Client: The target is the tRNA threonylcarbamoyladenosine biosynthesis protein TsaE from Zetaproteobacteria: MQFLAVNEAATVEVACGLAARLKAGDVVALHGDLGAGKSFFSRAVMRALGVRDQALPSPTFAIIQEYDADGCRVAHMDWYRLDDAEEIEMLGVRDYFQPPWICLIEWPGRAPALLPGSVISVHLQCCDDHADARRIDIDG

How does this starting minibinder sit on it? SPLSREEFEAIKRRARRVLREVAQGKLSVKRPDDKERALRRLRSALAAVERGAESGAPRFRRWARRLAELIAEVAAR

In silico complex, binder last:
């Protein structure tokens, strides 16, 4: 499904629509360049799932964040600083690819082979004409 | 002598536990007692992984390198 979100509020509406379809065990892979809005989109999905507390842990090694949500748990991961699939495997990230977890993974291209076949892929792209506009493609 | 499968998995679980806590931001280093406790846990995991590497599980050398890097970073804080 493809969406043109003309502003941030429209991006949040797309995220809410996705969140409404997610179930425990689902894995969402977020693709896009720096500044494409992956973290903004992830936060909107998490809020729609019922994540209330957003403690800001130290960013030095905080590449997995766990949250309680409505009827599930959320694992938010950023693979940007990881070198390869072996480093990601050390963390046992596949433990999160099952209930009660919904996983949101930024920079999944670091280890695409670790993603399950049922992964939901979200592609975010900036629009040339409008700074706040986003092209959003959801496969899965 | 090579490690048994059970020994290998035990070393892996021990190291993974502390590595995951670091990755989750759950390993506090803000207070001196927290820093000392964190270093003790990381060094204990490193010793286990180094024993594994010496006992015929060379893939643990990559794990040992990562743990040593974390120890240096925590110690420098």
């Amino acid at each position: 499904m493809q969406f043109l979100a003309v502003n941030e509020a429209a991006t949040v509406e797309v995220a809410c629509g996705l969140a409404a379809r997610l179930k425990a065990g689902d894995v969402v892979a977020l693709h896009g360049d720096l500044g494409a809005g992956k973290s903004f989109f992830s936060r909107a999905v998490m809020r729609a799932l019922g994540v209330r507390d957003q403690a800001l842990p130290s960013p030095t090694f905080a590449i997995i964040q766990e949250y309680d949500a409505d009827g599930c748990r959320v694992a938010h991961m950023d693979w940007y600083r990881l070198d390869d699939a072996e480093e990601i495997e050390m963390l046992g990230v596949r433990d999160y690819f099952q209930p009660p977890w919904i996983c949101l993974i930024e920079w999944p291209g670091r280890a695409p082979a670790l993603l399950p076949g049922s992964v939901i892929s979200v592609h975010l792209q900036c629009c040339d004409d409008h700074a706040d506009a986003r092209r959003i493609d959801i496969d899965g | 002598s090579p490690l048994s499968r059970e020994e290998f998995e035990a070393i892996k679980r021990r190291a993974r536990r502390v590595l995951r806590e670091v990755a989750q931001g759950k390993l506090s280093v803000k207070r001196p007692d927290d820093k000392e406790r964190a270093l003790r846990r990381l060094r204990s995991a490193l010793a286990a992984v180094e024993r594994g590497a010496e006992s015929g599980a060379p893939r643990f050398r990559r794990w040992a390198r990562r743990l040593a890097e974390l120890i240096a970073e925590v110690a420098a804080r």

Consultant: The prediction cannot place it reliably. Every structure and binding verdict here is computed, with nothing measured.

Client: What does E9A+R17P+R59G do?

Consultant: Predicted affinity increases greatly, and this becomes the reference. The binder now has a defined position, with G59 in helix 3 making a backbone hydrogen bond to target E86. A9 and P17 in helix 1 make no lasting contact. Glycine may allow a close approach, but no change can be credited alone.

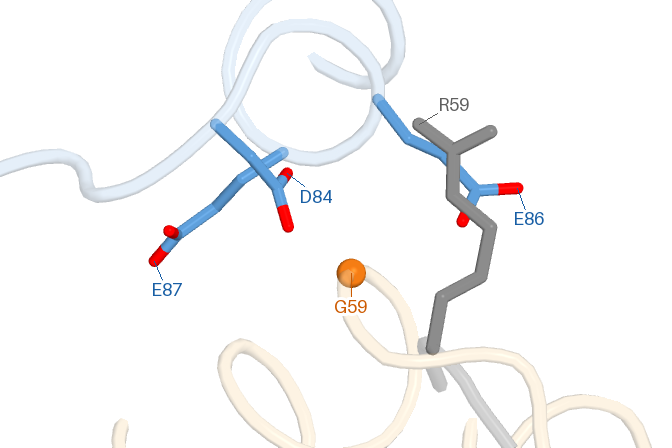
R59G near target D84, E86 and E87, with the old binder overlaid on the new pose; old side chains are gray, new ones orange and target residues blue. Dashes in these pictures mark polar contacts in a single prediction; a bond that most other predictions lack is treated as absent in the text.

Client: And K12R+L19W+R66Y?

Consultant: That is expected to hurt badly. In the reference, K12 forms a salt bridge with target E89, and both K12 and L19 lie against target M90. R66 pairs with target E87 and hydrogen-bonds to the target's R81 backbone. The variant has no reliable placement, perhaps because tyrosine lacks the charge or tryptophan is too bulky.

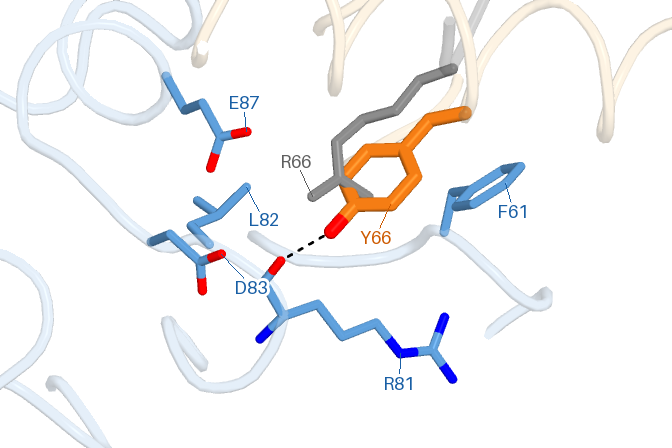
R66Y with target R81, D83 and E87.

Client: What about A48I+G59R+F60L?

Consultant: It is far less likely to bind, by the model, and its position becomes uncertain. A48 in helix 2 has no regular target partner. Arginine returns to 59, where it may obstruct the backbone bond to target E86, while leucine replaces a ring resting on target E86 and M90.

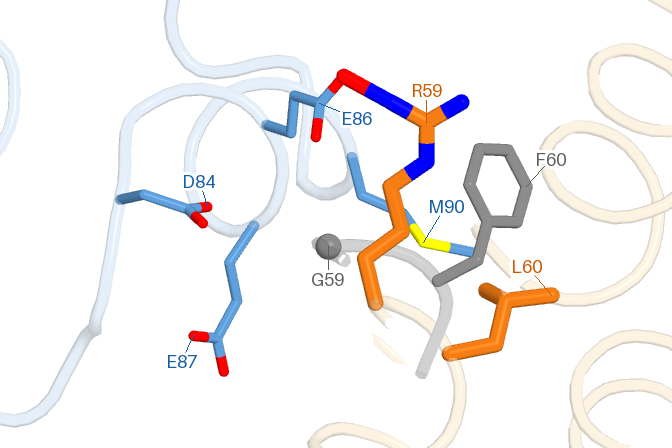
G59R and F60L with target E86, E87 and M90.

Client: How does R16A+R20F+G25S fare?

Consultant: Predicted affinity decreases sharply, with no clear docking. R16 lies against target L91 and G92. R20 hydrogen-bonds to their backbones, pairs with target D95 and rests on target Y96. Phenylalanine cannot supply those polar bonds, a plausible cost. G25, in a loop, only grazes target A62.

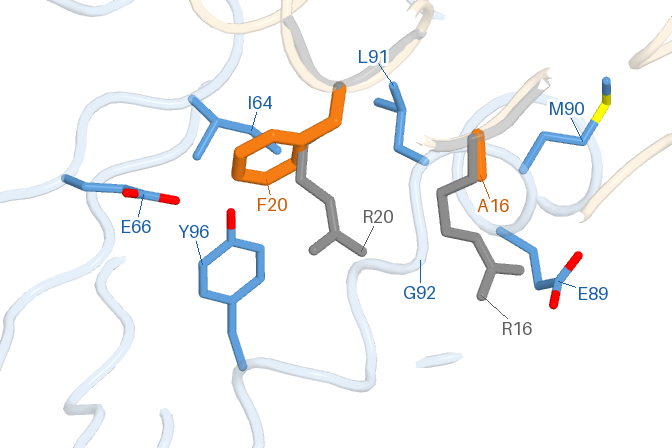
R20F and R16A overlaid on the reference pose, with target L91, G92 and Y96.

Client: Take A57L+F60G+R62I.

Consultant: This is predicted to be very damaging. Loop residue A57 just brushes target E86, but F60 covers target E86 and M90, and R62 forms salt bridges with target D83 and D84. Losing both ring and charge could explain why the variant finds no settled position.

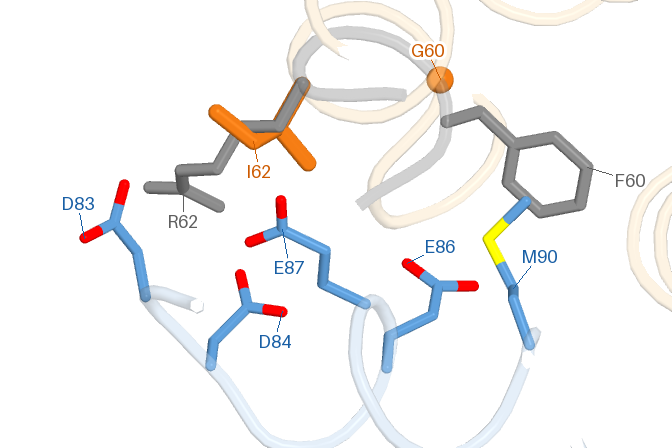
R62I and F60G overlaid on the reference pose, with target D83, D84, E86 and M90.

Client: What happens with K12R+G59E+R66Q?

Consultant: Expect a much weaker binder, with no dependable pose. R12 keeps its charge, but glutamine cannot reproduce the salt bridge from R66 to target E87. Glutamate at 59 also brings bulk and potentially repulsive charge toward target E86.

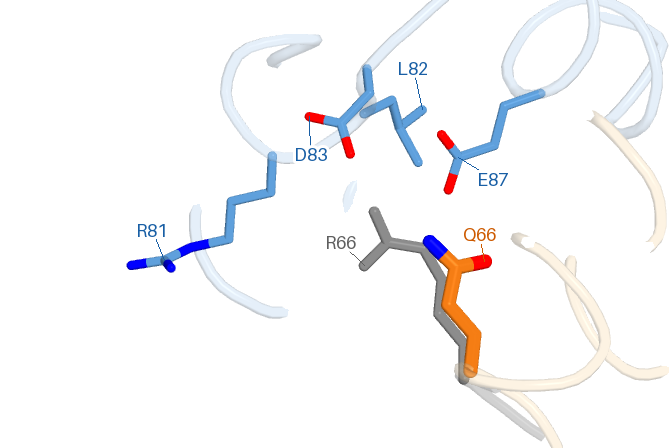
R66Q overlaid on the reference pose, with target R81, D83 and E87.

Client: And R62N alone?

Consultant: Predicted affinity decreases steeply, and the placement is lost. R62 lies along target D83 and E87 while pairing with target D83 and D84. Asparagine is shorter and neutral, so this acidic patch seems to need arginine's reach, its charge or both.

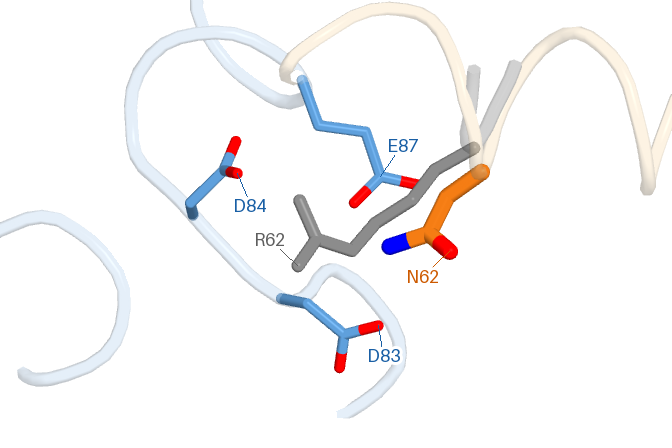
R62N overlaid on the reference pose, with target D83, D84 and E87.

Client: What does P32S do?

Consultant: It is predicted to be tolerated, with no clear gain, so the reference stays. Neither proline nor serine at this helix 2 position engages the target consistently.

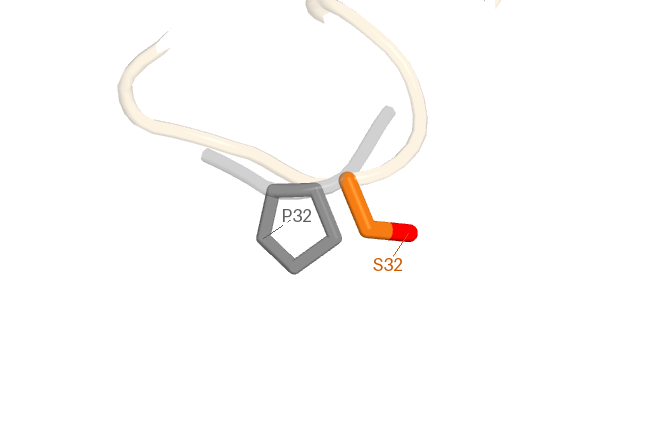
P32S, with no target residue close enough to draw.

Client: How about A23W?

Consultant: By the model, binding becomes far less likely. A23 in helix 1 makes backbone hydrogen bonds with target I63 and I64 and nestles against them and target L91. Tryptophan probably cannot fit where backbones come so close, and the variant no longer docks convincingly.

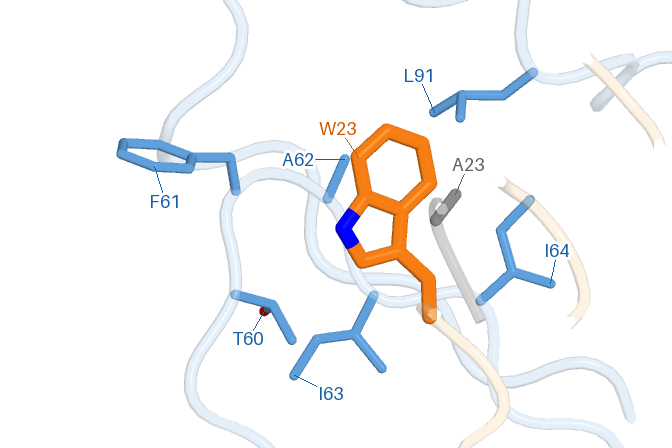
A23W with target I63, I64 and L91.

Client: What comes of K12S+R14E+S44D?

Consultant: It is expected to be a much stronger binder and becomes the reference. S12 still touches target M90 but gives up the salt bridge to target E89. Binder R5 now pairs with E89 instead, though near the like-charged target R94. Binder F8 gains packing on target E86 as F60 loses it, and A23 stops packing on target I64.

E14 and D44, like their predecessors, have no persistent target contact. A smaller residue at 12 may let helix 1 settle differently, but the step does not isolate that.

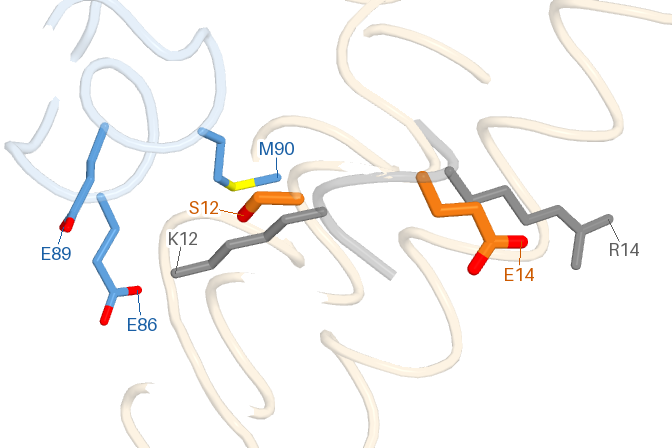
K12S and R14E with target E86, E89 and M90.

Client: And A72R?

Consultant: Predicted affinity is essentially unchanged, and the change is not kept. Neither residue at this helix 3 site holds a target contact. Binder R5 is no longer close to target R94, without evident benefit.

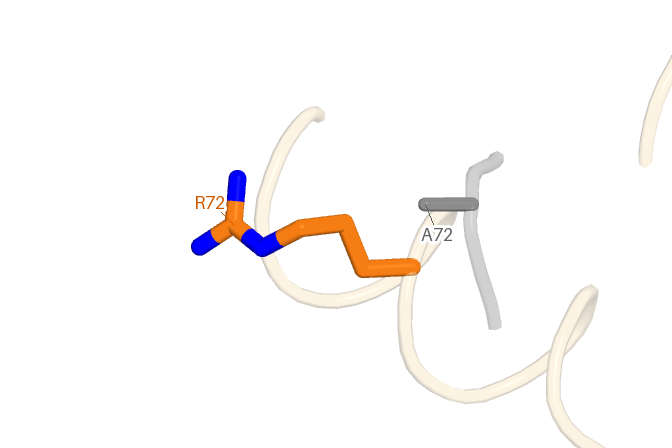
A72R, with no target residue close enough to draw.

Client: What about Q24Y+R62A+R66H?

Consultant: That is predicted to be highly damaging, leaving the pose unresolved. Q24 rests on target I64 and hydrogen-bonds to target E66 and Y96, a fit tyrosine may spoil. Alanine and the mostly neutral histidine also remove the charges that R62 and R66 offer target D83, D84 and E87.

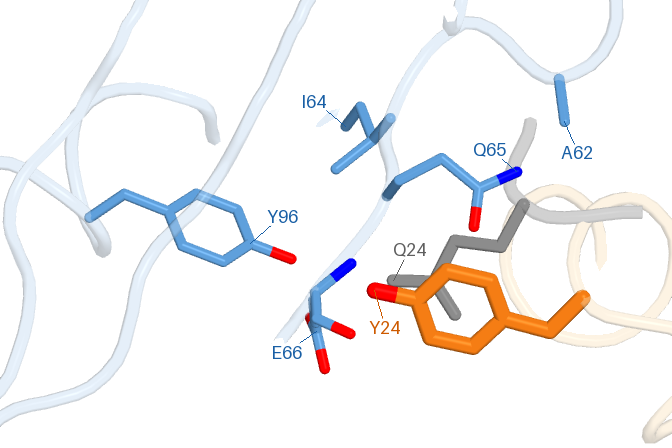
Q24Y overlaid on the reference pose, with target I64, E66 and Y96.

Client: How does F8N+L19F+A23M do?

Consultant: It is expected to hurt severely, and no firm placement emerges. F8 spreads over target E86, E89 and M90, a surface asparagine would cover poorly. Phenylalanine at 19 may crowd target M90, and methionine at 23, like tryptophan, may block the backbone bonds to target I63 and I64.

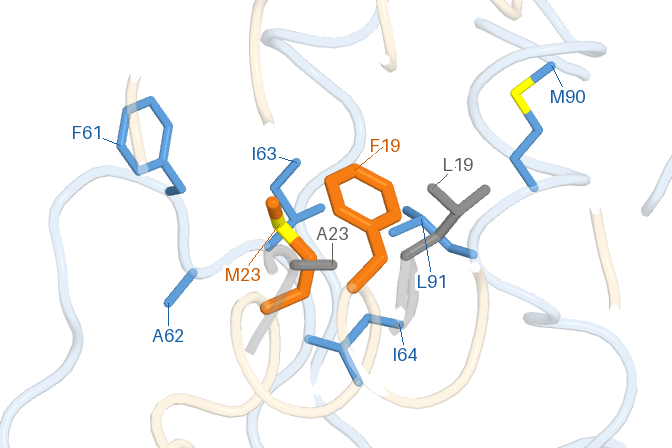
A23M and L19F with target I63, I64, M90 and L91.

Client: Take R5Q+L19Y+R62K.

Consultant: The variant is much less likely to bind, by the model, and cannot be positioned with confidence. Glutamine forfeits the salt bridge from R5 to target E89, and tyrosine puts a ring where L19 meets target M90. Lysine keeps the charge facing target D83 and D84 but lacks arginine's broad hydrogen-bonding head. Any of these could be responsible.

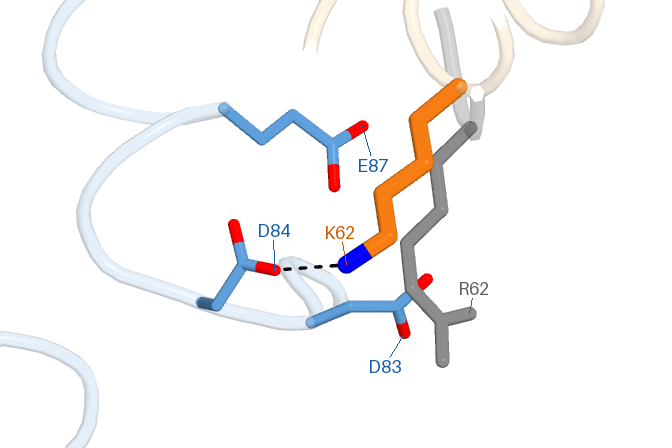
R62K with target D83, D84 and E87.

Client: And S12A+L19S+G59L?

Consultant: Predicted affinity decreases dramatically, and the docking turns uncertain. S12 and L19 both touch target M90. Alanine is a modest swap, but serine at 19 gives up hydrophobic surface, and leucine at 59 may crowd the backbone bond to target E86.

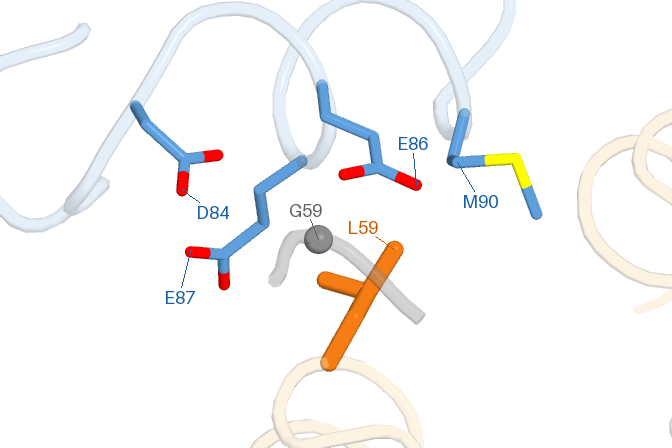
G59L with target D84, E86, E87 and M90.

Client: What does A48V do?

Consultant: It is expected to help, a plain gain that makes it the reference. Neither alanine nor valine here in helix 2 keeps contact with the target, so the contacts do not explain the result.

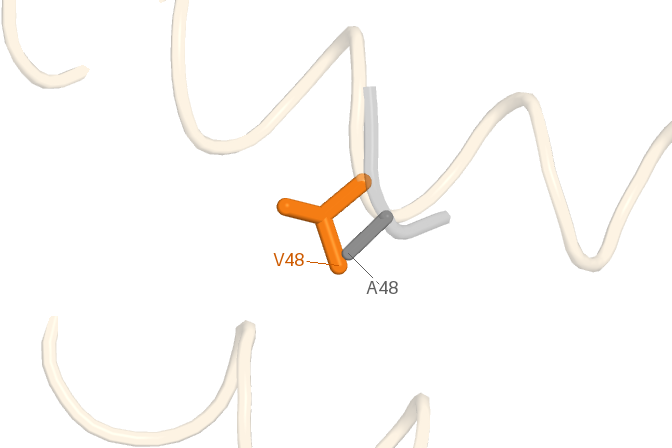
A48V, with no target residue close enough to draw.

Client: Which design comes out best?

Consultant: The one carrying E9A+K12S+R14E+R17P+S44D+A48V+R59G, confidently placed and expected to be a far stronger binder than the start: SPLSREEFAAISREARPVLREVAQGKLSVKRPDDKERALRRLRDALAVVERGAESGAPGFRRWARRLAELIAEVAAR

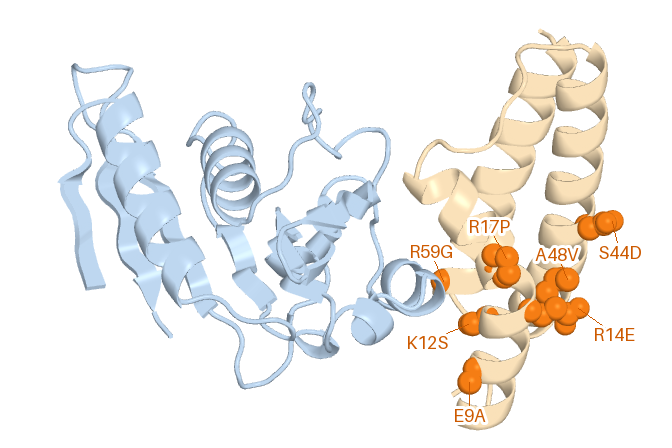
The final complex, with the target pale blue, the binder pale orange and side chains that differ from the start as orange spheres.

Client: So what does this target want?

Consultant: The predictions favor hydrophobic cover for target M90 and L91, supplied by binder F8, L19, F60 and W63, with a small serine at 12 alongside. They favor binder arginines at 62 and 66 against the acidic patch around target D83 and E87, and at 16 and 20 to bond with the target backbone from M90 to G92, with R20 also reaching target D95. Binder Q24 adds a hydrogen bond to target E66.

Where the binder's backbone meets the target, they favor minimal side chains: A23 against target I63 and I64, and G59 against target E86. Avoid bulk at 23 and loss of arginine at 62, since A23W and R62N are each predicted to be very damaging alone. Replacing L19, R20, G59, F60 or R66 also looks risky, though that evidence comes only from combined changes.